Scientist: The target is a TIGR00288 family NYN domain-containing protein.

Target sequence: MAVLDALKGAFAKKSERNIACFVDGPNIMRKELGIDLDKVKKKLMKYGRIKVAKVFLDQFASDKLIEAVANQGFEVVIVPSDVDVAMAVDATQFVFNDKIDVIAIVSRDSDFKPVLAKAKEYGKETIVAATEPDFSAALKNSADIVIDVRE

Starting minibinder sequence: STPEQREDREIIAFIRENLREYKADPDGWSRNIGSPEVALRLLQPYLPAKEAQRAAGDPDAIYTDEDFALIIEMIDVLEIALAQERAAEAANN

Structure prediction before any mutation:
């Protein structure tokens, strides 16, 4: 890991930093939560430019949901199995990407703590974004920045 | 010079320039820095690692006492910036 490149990333103005954002669809895109992905993007943009935006959905996601996510500018990733595992593996590849400064996890689920820990180890700023109920305290405590996407 | 020595020279130059900018406008510098927390996580272990490198007589060690003082000063400045960031976040809640 090149210390100089990571330092330059950390010192760069907030508006010039690059964000990779990963959304845990089954956990966060529930009707009762009222989550608006455009609002999530707007809140994240305070911390940089969103270069990667992915929503992970299971195989039961409706065509209507898939289309709505895509229309909001997110890449849709359909996973026939455990969304948490697939998302964690994919997000971790961006932890090693020298062009990414910020890793954002949109989920309430503490299963993503290892991704945040790895991101911190590699000099990335970490964001978790979600809302109550069931927003894991363990997950929140693992991130540099916690965003409530309803506020 | 080795790649490590070249990087170390670039790091100290980068720190020196940022300290100069900070001293010219401390509040502006502190408001504009991307992540003082990430910067601290990088520099806090870096400093003792380079001190140990010099103490061991490593031929790649290039930092002088003055260079270490600059790194220490940068860490102090970053701690101030982080405290200000956290205070501003608390005030907005």
């Amino acid at each position: 890991m090149a210390v100089l490149d990571a330092l330059k990333g950390a010192f760069a103005k907030k508006s010039e930093r690059n964000i990779a954002c990963f959304v845990d669809g089954p956990n966060i895109m529930r009707k009762e939560l009222g989550i608006d992905l455009d609002k999530v993007k707007k809140k994240l943009m305070k911390y940089g430019r969103i270069k990667v935006a992915k929503v992970f959905l299971d195989q039961f996601a409706s065509d209507k949901l898939i289309e709505a996510v895509a229309n909001q500018g997110f890449e849709v990733v359909i996973v026939p199995s455990d969304v948490d595992v697939a998302m964690a593996v994919d997000a971790t590849q961006f932890v090693f990407n020298d062009k990414i400064d910020v890793i954002a996890i949109v989920s309430r689920d503490s299963d993503f703590k290892p991704v945040l820990a790895k991101a911190k180890e590699y000099g990335k700023e970490t964001i978790v974004a979600a809302t109550e109920p069931d927003f894991s305290a363990a997950l929140k405590n693992s991130a540099d920045i916690v965003i409530d996407v309803r506020e | 010079s080795t790649p490590e020595q070249r990087e170390d020279r670039e790091i100290i130059a980068f720190i020196r320039e940022n300290l100069r900018e900070y001293k010219a406008d401390p509040d502006g510098w502190s408001r504009n820095i991307g992540s003082p927390e990430v910067a601290l996580r990088l520099l806090q272990p870096y400093l003792p690692a380079k001190e140990a490198q010099r103490a061991a007589g490593d031929p790649d060690a290039i930092y002088t006492d003055e260079d270490f003082a600059l790194i220490i000063e940068m860490i102090d400045v970053l701690e101030i910036a982080l405290a200000q960031e956290r205070a501003a976040e608390a005030a907005n809640n």

All the structures and binding outcomes we discuss are computed predictions, and none comes from a measurement.

What happens with lysine in place of Gly34, in the loop between the binder's second and third helices?

Colleague: Predicted binding is about the same, so the starting design remains our reference. Like glycine, lysine makes backbone hydrogen bonds with target Ala10 and Ala12, and it also rests against Ala12. The backbone bond to target Lys14 passes from this position to binder Arg31, while binder Ser35 loses its hydrogen bond to target Glu125. The gains and losses may simply cancel.

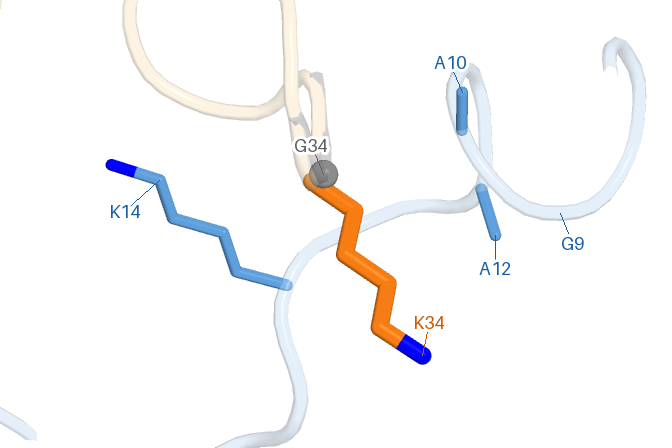
Lysine (orange) in place of Gly34 (gray), with the old binder laid onto the new pose and target Gly9, Ala10, Ala12 and Lys14 in blue. In every panel, a dashed line is a polar contact in that particular model; only those that persist from model to model count as bonds in the text.

Scientist: What about leucine in place of Phe14, in the binder's first helix?

Colleague: Computed binding goes up, and this variant becomes the reference. Leucine lies against target Leu7, Lys8 and Phe11, just as phenylalanine does. A smaller hydrophobic side chain may fit this largely nonpolar helix face more comfortably. The contacts alone don't explain the gain, though, since binder Ile11 loses touch with target Leu7, and binder Ala39 eases away from target Phe11.

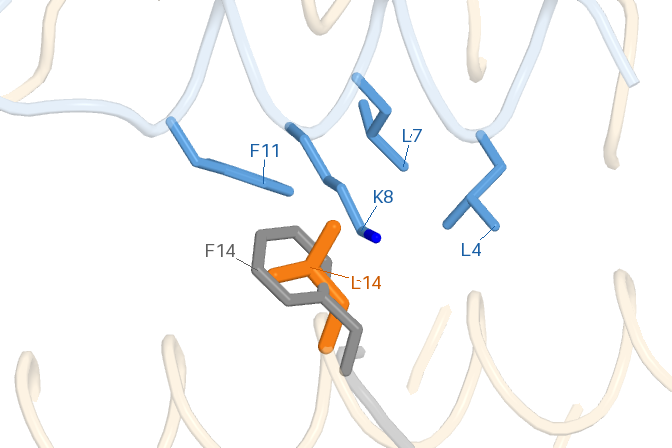
Leucine in place of Phe14, with target Leu4, Leu7, Lys8 and Phe11.

Scientist: In the binder's third helix, how does tryptophan in place of Arg41 fare?

Colleague: Predicted binding is weaker, so arginine stays. Arginine forms a salt bridge with target Asp144 and a hydrogen bond to the backbone of target Lys124, although it also lies against the similarly charged Lys120. Tryptophan contacts target Lys120 and Glu121 but makes neither polar link. Its broad ring apparently cannot make up for them.

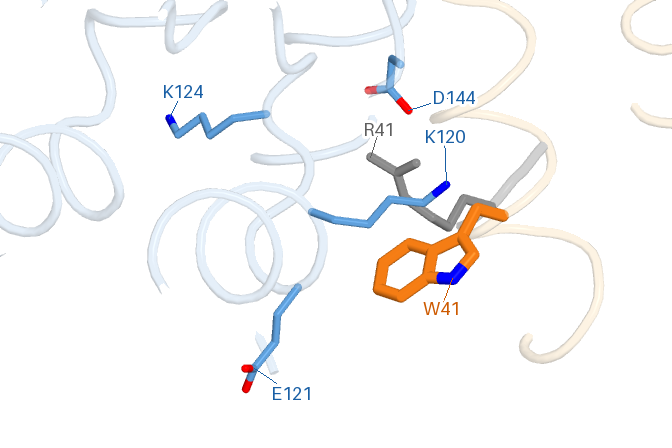
Tryptophan in place of Arg41, with target Lys120, Glu121, Lys124 and Asp144.

Scientist: And leucine in place of Asn18, back in the binder's first helix?

Colleague: That takes computed binding down, and the change is dropped. Either residue touches target Phe11, which would seem a natural partner for leucine. But binder Leu14, a turn away, loses its contacts with target Leu7, Lys8 and Phe11, even as binder Ile11 and Ala39 recover theirs with Leu7 and Phe11. The new side chain may disturb how its neighbor sits.

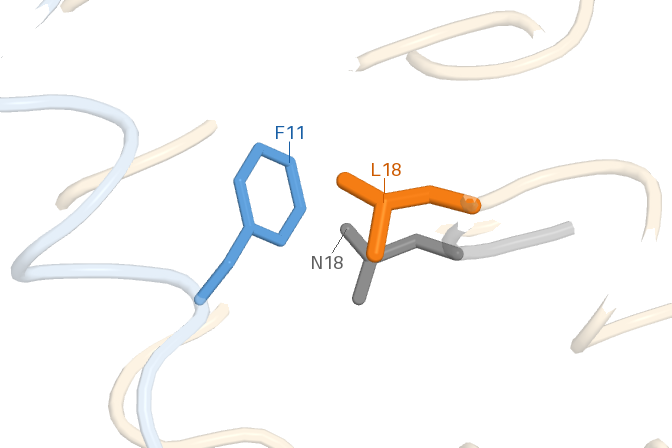
Leucine in place of Asn18, with target Phe11.

Scientist: What does histidine in place of Glu85 do, in the binder's fourth helix?

Colleague: It makes predicted binding stronger, so the reference now carries Leu14 and His85. Glutamate has a salt bridge with target Lys14 but also sits near the negative charge of target Glu125. Histidine, usually neutral, only grazes Lys14, and the backbone hydrogen bonds from binder Ile33 and Gly34 to that lysine disappear too. My inference is that relief from repulsion outweighs the lost bonds.

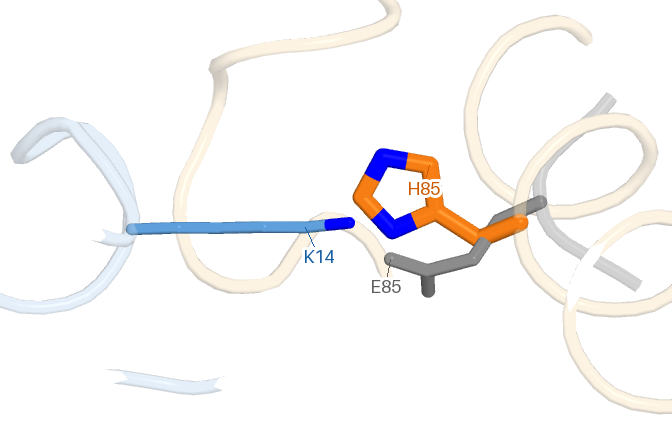
Histidine in place of Glu85, with target Lys14.

Scientist: How about aspartate in place of Leu42, in the binder's third helix?

Colleague: Computed binding goes down sharply, and the reference keeps leucine. Leucine nestles against target Ala6 and Leu7, whereas aspartate leaves both and touches target Val3. The likely cost is losing a hydrophobic fit while putting a charge beside side chains that cannot replace the water around it.

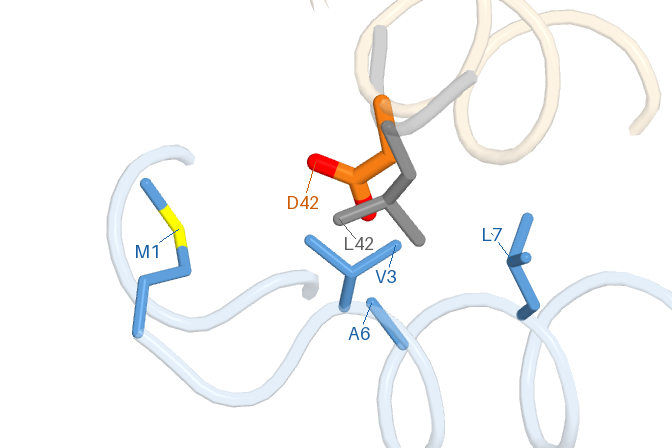
Aspartate in place of Leu42, with target Met1, Val3, Ala6 and Leu7.

Scientist: Next door on the binder, what comes of glutamate in place of Arg41?

Colleague: Predicted binding is far weaker, so this change is set aside. The salt bridge with target Asp144 turns into a meeting of negative charges, and the contacts with target Lys120 and the Lys124 backbone vanish. Tryptophan also loses arginine's polar links, but glutamate adds repulsion, which could explain its larger penalty.

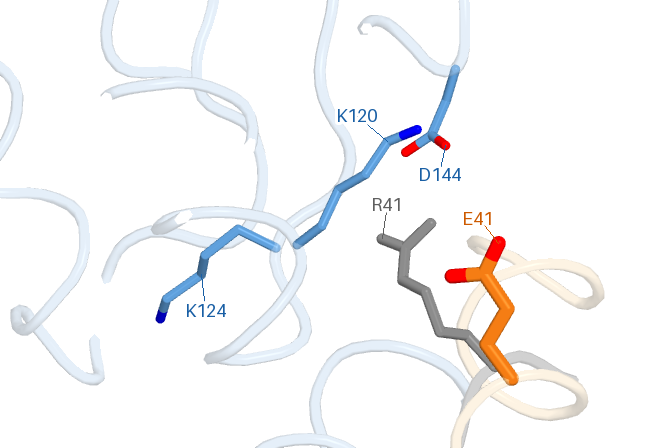
Glutamate in place of Arg41, with target Lys120, Lys124 and Asp144.

Scientist: Suppose the binder's loop has glutamine in place of Gly34.

Colleague: Computed binding goes a long way down, and glycine stays. The backbone bonds with target Ala10 and Ala12 survive, and glutamine leans against both residues. Elsewhere, binder Glu21 and Asn32 pick up target Lys13, while binder Ser35 loses its bond to target Glu125 and binder Glu37 leaves target Asp144. The loop may be shifting, but lysine also loses the Ser35 bond with no overall penalty, so neither that loss nor size alone explains the result.

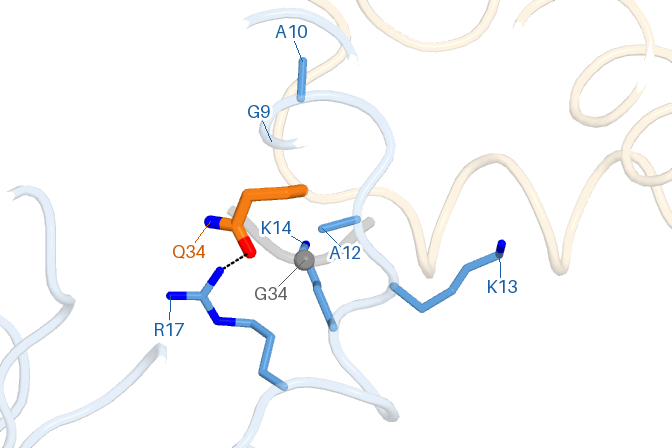
Glutamine in place of Gly34, with target Ala10, Ala12, Lys13 and Lys14 among the residues drawn.

Scientist: Toward the end of the binder's fourth helix, what about tryptophan in place of Glu89?

Colleague: Much weaker predicted binding leaves the reference as it is. Glutamate lightly brushes target Tyr47 and Ile145, while tryptophan settles against target Val146. A bulky ring may suit this edge of the interface less well than a flexible polar group, but such sparse contacts don't account for the size of the drop.

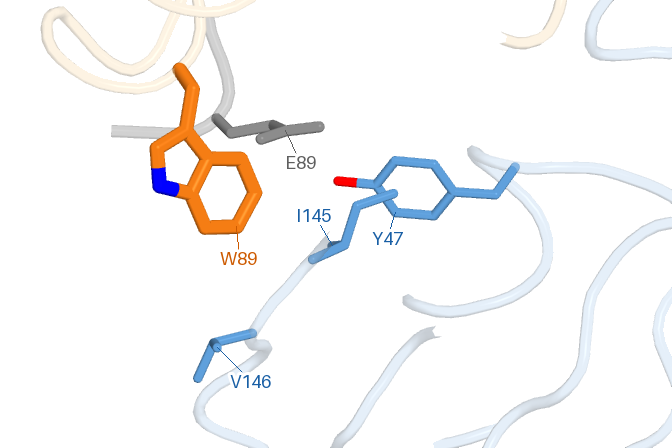
Tryptophan in place of Glu89, with target Tyr47, Ile145 and Val146.

Scientist: What is the result for glutamate in place of Ala39, in the binder's third helix?

Colleague: Computed binding goes down steeply, so alanine is retained. Its methyl group sits just within reach of target Leu7, Ala10 and Phe11. The variant has no reliably predicted arrangement on the target, so I can't describe glutamate's contacts. Plausibly, a longer, charged side chain is hard to accommodate in that nonpolar space.

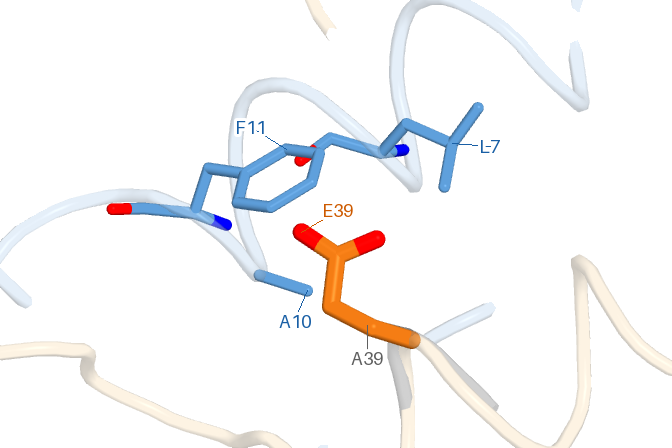
Glutamate in place of Ala39, with target Leu7, Ala10 and Phe11.

Scientist: And threonine in place of Ile33, in the binder's loop?

Colleague: This variant's predicted binding is weaker, and it isn't carried forward. Both side chains meet target Phe11, so no missing partner explains it. Threonine is branched like isoleucine but smaller and more polar, and it probably covers the aromatic ring less well.

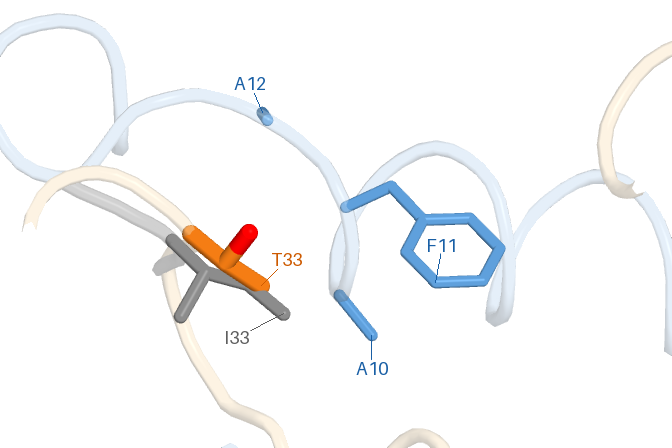
Threonine in place of Ile33, with target Ala10, Phe11 and Ala12.

Scientist: Near the start of the binder's third helix, what happens with alanine in place of Glu37?

Colleague: Computed binding goes up, and Ala37 joins Leu14 and His85 in the reference. Glutamate lies against target Asp144, bringing like charges together, while alanine hardly reaches it. Trimming the side chain probably removes repulsion beside the salt bridge that binder Arg41 makes with the same aspartate. Alanine also generally suits a helix.

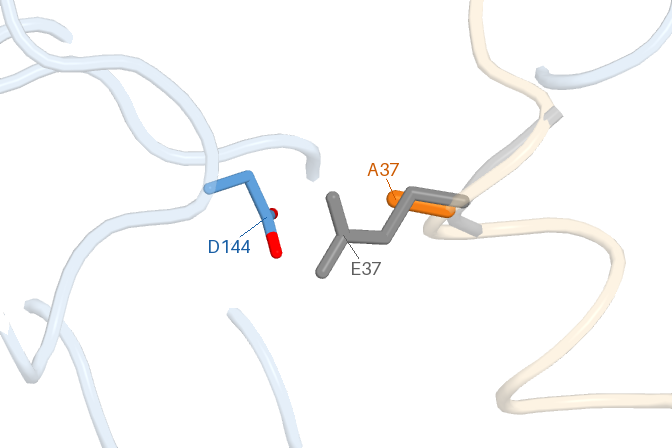
Alanine in place of Glu37, with target Asp144.

Scientist: On this reference, how does glutamine in place of Gly34 behave in the binder's loop?

Colleague: Predicted binding is again far weaker, and glycine remains. Glutamine preserves the backbone bonds with target Ala10 and Ala12. This time it also contacts target Lys14 and Arg17 and hydrogen bonds to the backbone of target Tyr47. Those additions don't explain the drop, and they show that a variant can gain contacts and still fare poorly.

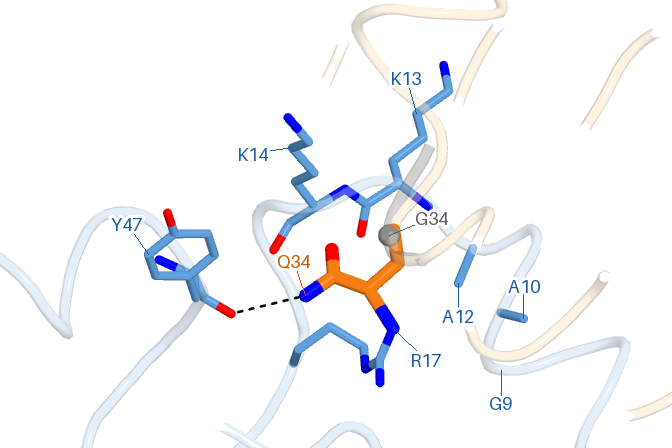
Glutamine in place of Gly34, with target residues including Ala10, Ala12, Lys14, Arg17 and Tyr47.

Scientist: What about methionine in place of Tyr46, farther along the binder's third helix?

Colleague: Computed binding is essentially unchanged, so the reference keeps tyrosine. The ring rests on target Val3, whereas methionine finds no lasting partner. Binder Glu7 also loses its hydrogen bond to the backbone of target Leu4, while binder Ala39 draws closer to target Phe11. Either the tyrosine contact contributes little or the adjustment compensates for it.

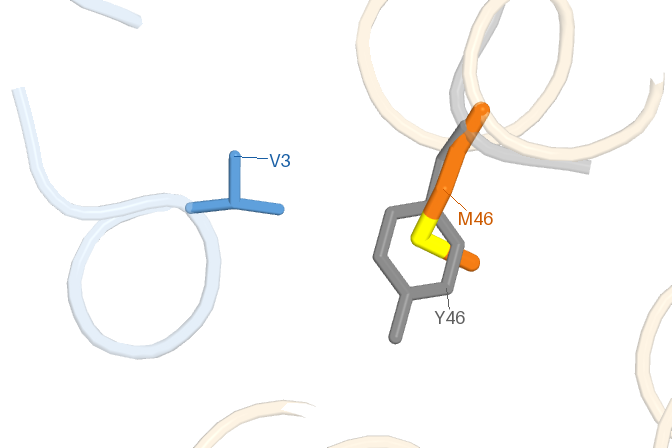
Methionine in place of Tyr46, with target Val3.

Scientist: How does tyrosine in place of Asn18 do, in the binder's first helix?

Colleague: It gives weaker predicted binding, and asparagine stays. Tyrosine still meets target Phe11, but binder Leu14 loses contact with target Lys8. That contact also disappears with leucine at position 18, which suggests that these bulkier replacements unsettle the neighboring fit.

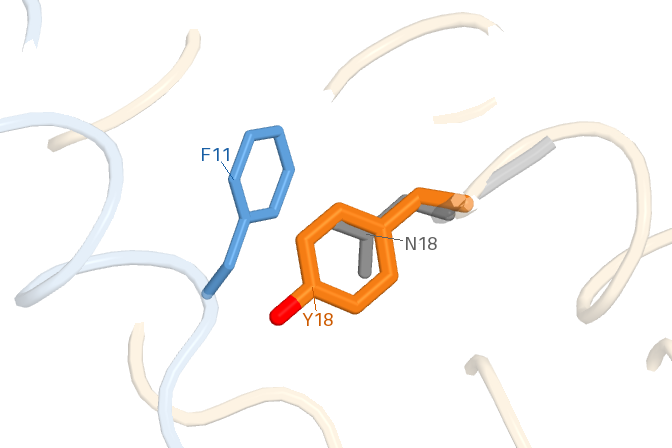
Tyrosine in place of Asn18, with target Phe11.

Scientist: What follows from glutamate in place of Val38, in the binder's third helix?

Colleague: Computed binding goes down heavily, so valine is kept. Valine fits against target Ala10, Gly123 and Glu125, and glutamate trades the Glu125 contact for Lys124. Meanwhile, binder Gly34 loses its backbone bond with target Ala10, and binder Arg41 loses its bond to the Lys124 backbone. A longer, negative side chain near the target's Glu125 may push those neighbors out of position.

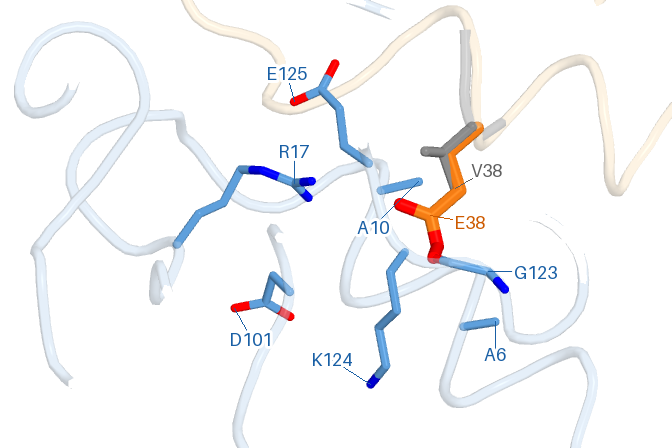
Glutamate in place of Val38, with target residues including Ala10, Gly123, Lys124 and Glu125.

Scientist: And glutamine in place of Ala39, in the same binder helix?

Colleague: Predicted binding is much weaker, and the reference holds. Where alanine only skims target Leu7, Ala10 and Phe11, glutamine presses against them and hydrogen bonds to the Ala10 backbone. Binder Ile11 regains target Leu7, but binder Leu78 loses target Phe11. Since neutral glutamine and charged glutamate both fare badly, crowding is a likelier shared cause than charge.

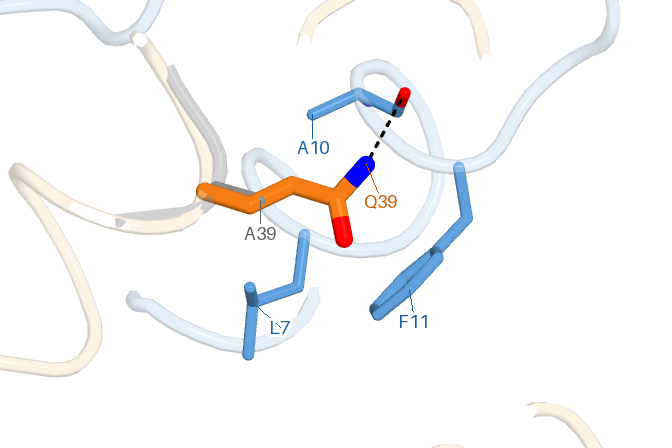
Glutamine in place of Ala39, with target Leu7, Ala10 and Phe11.

Scientist: Which design comes out best overall?

Colleague: The one with leucine in place of Phe14, alanine in place of Glu37 and histidine in place of Glu85. Its predicted binding is far stronger than the starting design's, and its interface is modelled with confidence.

Final sequence: STPEQREDREIIALIRENLREYKADPDGWSRNIGSPAVALRLLQPYLPAKEAQRAAGDPDAIYTDEDFALIIEMIDVLEIALAQHRAAEAANN

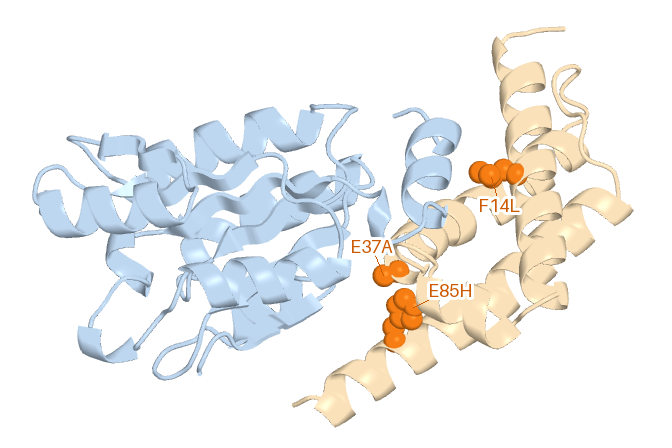
The whole final complex, with the target in pale blue, the binder in pale orange and the side chains that differ from the start as orange spheres.

Scientist: So what does this target want from a binder?

Colleague: The predictions favor a well-fitted hydrophobic surface against target Val3, Leu4, Leu7 and Phe11. Binder Ile11, Leu14, Trp29, Ile33, Leu42, Leu43, Met74 and Leu78 supply it, though several of those are never varied. On the binder, leucine is preferred to phenylalanine at 14, and nonpolar side chains do better at 33, 38 and 42. Position 39 favors small alanine, and 18 favors asparagine over leucine or tyrosine. Position 46 tolerates methionine.

Around that surface, the favored design has binder Glu7 bonding to the backbone of target Val3 and Leu4, and the backbone of binder Gly34 pairing with target Ala10 and Ala12. Lysine is tolerated at 34 in the starting design, but glutamine is costly in the later ones. Position 41 favors arginine, which reaches both target Asp144 and the Lys124 backbone.

The predictions argue against acidic side chains near target Asp144 or Glu125, charges facing the target's hydrophobic helix, and tryptophan at binder position 89. Here, removing an unfavorable charge can do more for computed binding than adding a contact.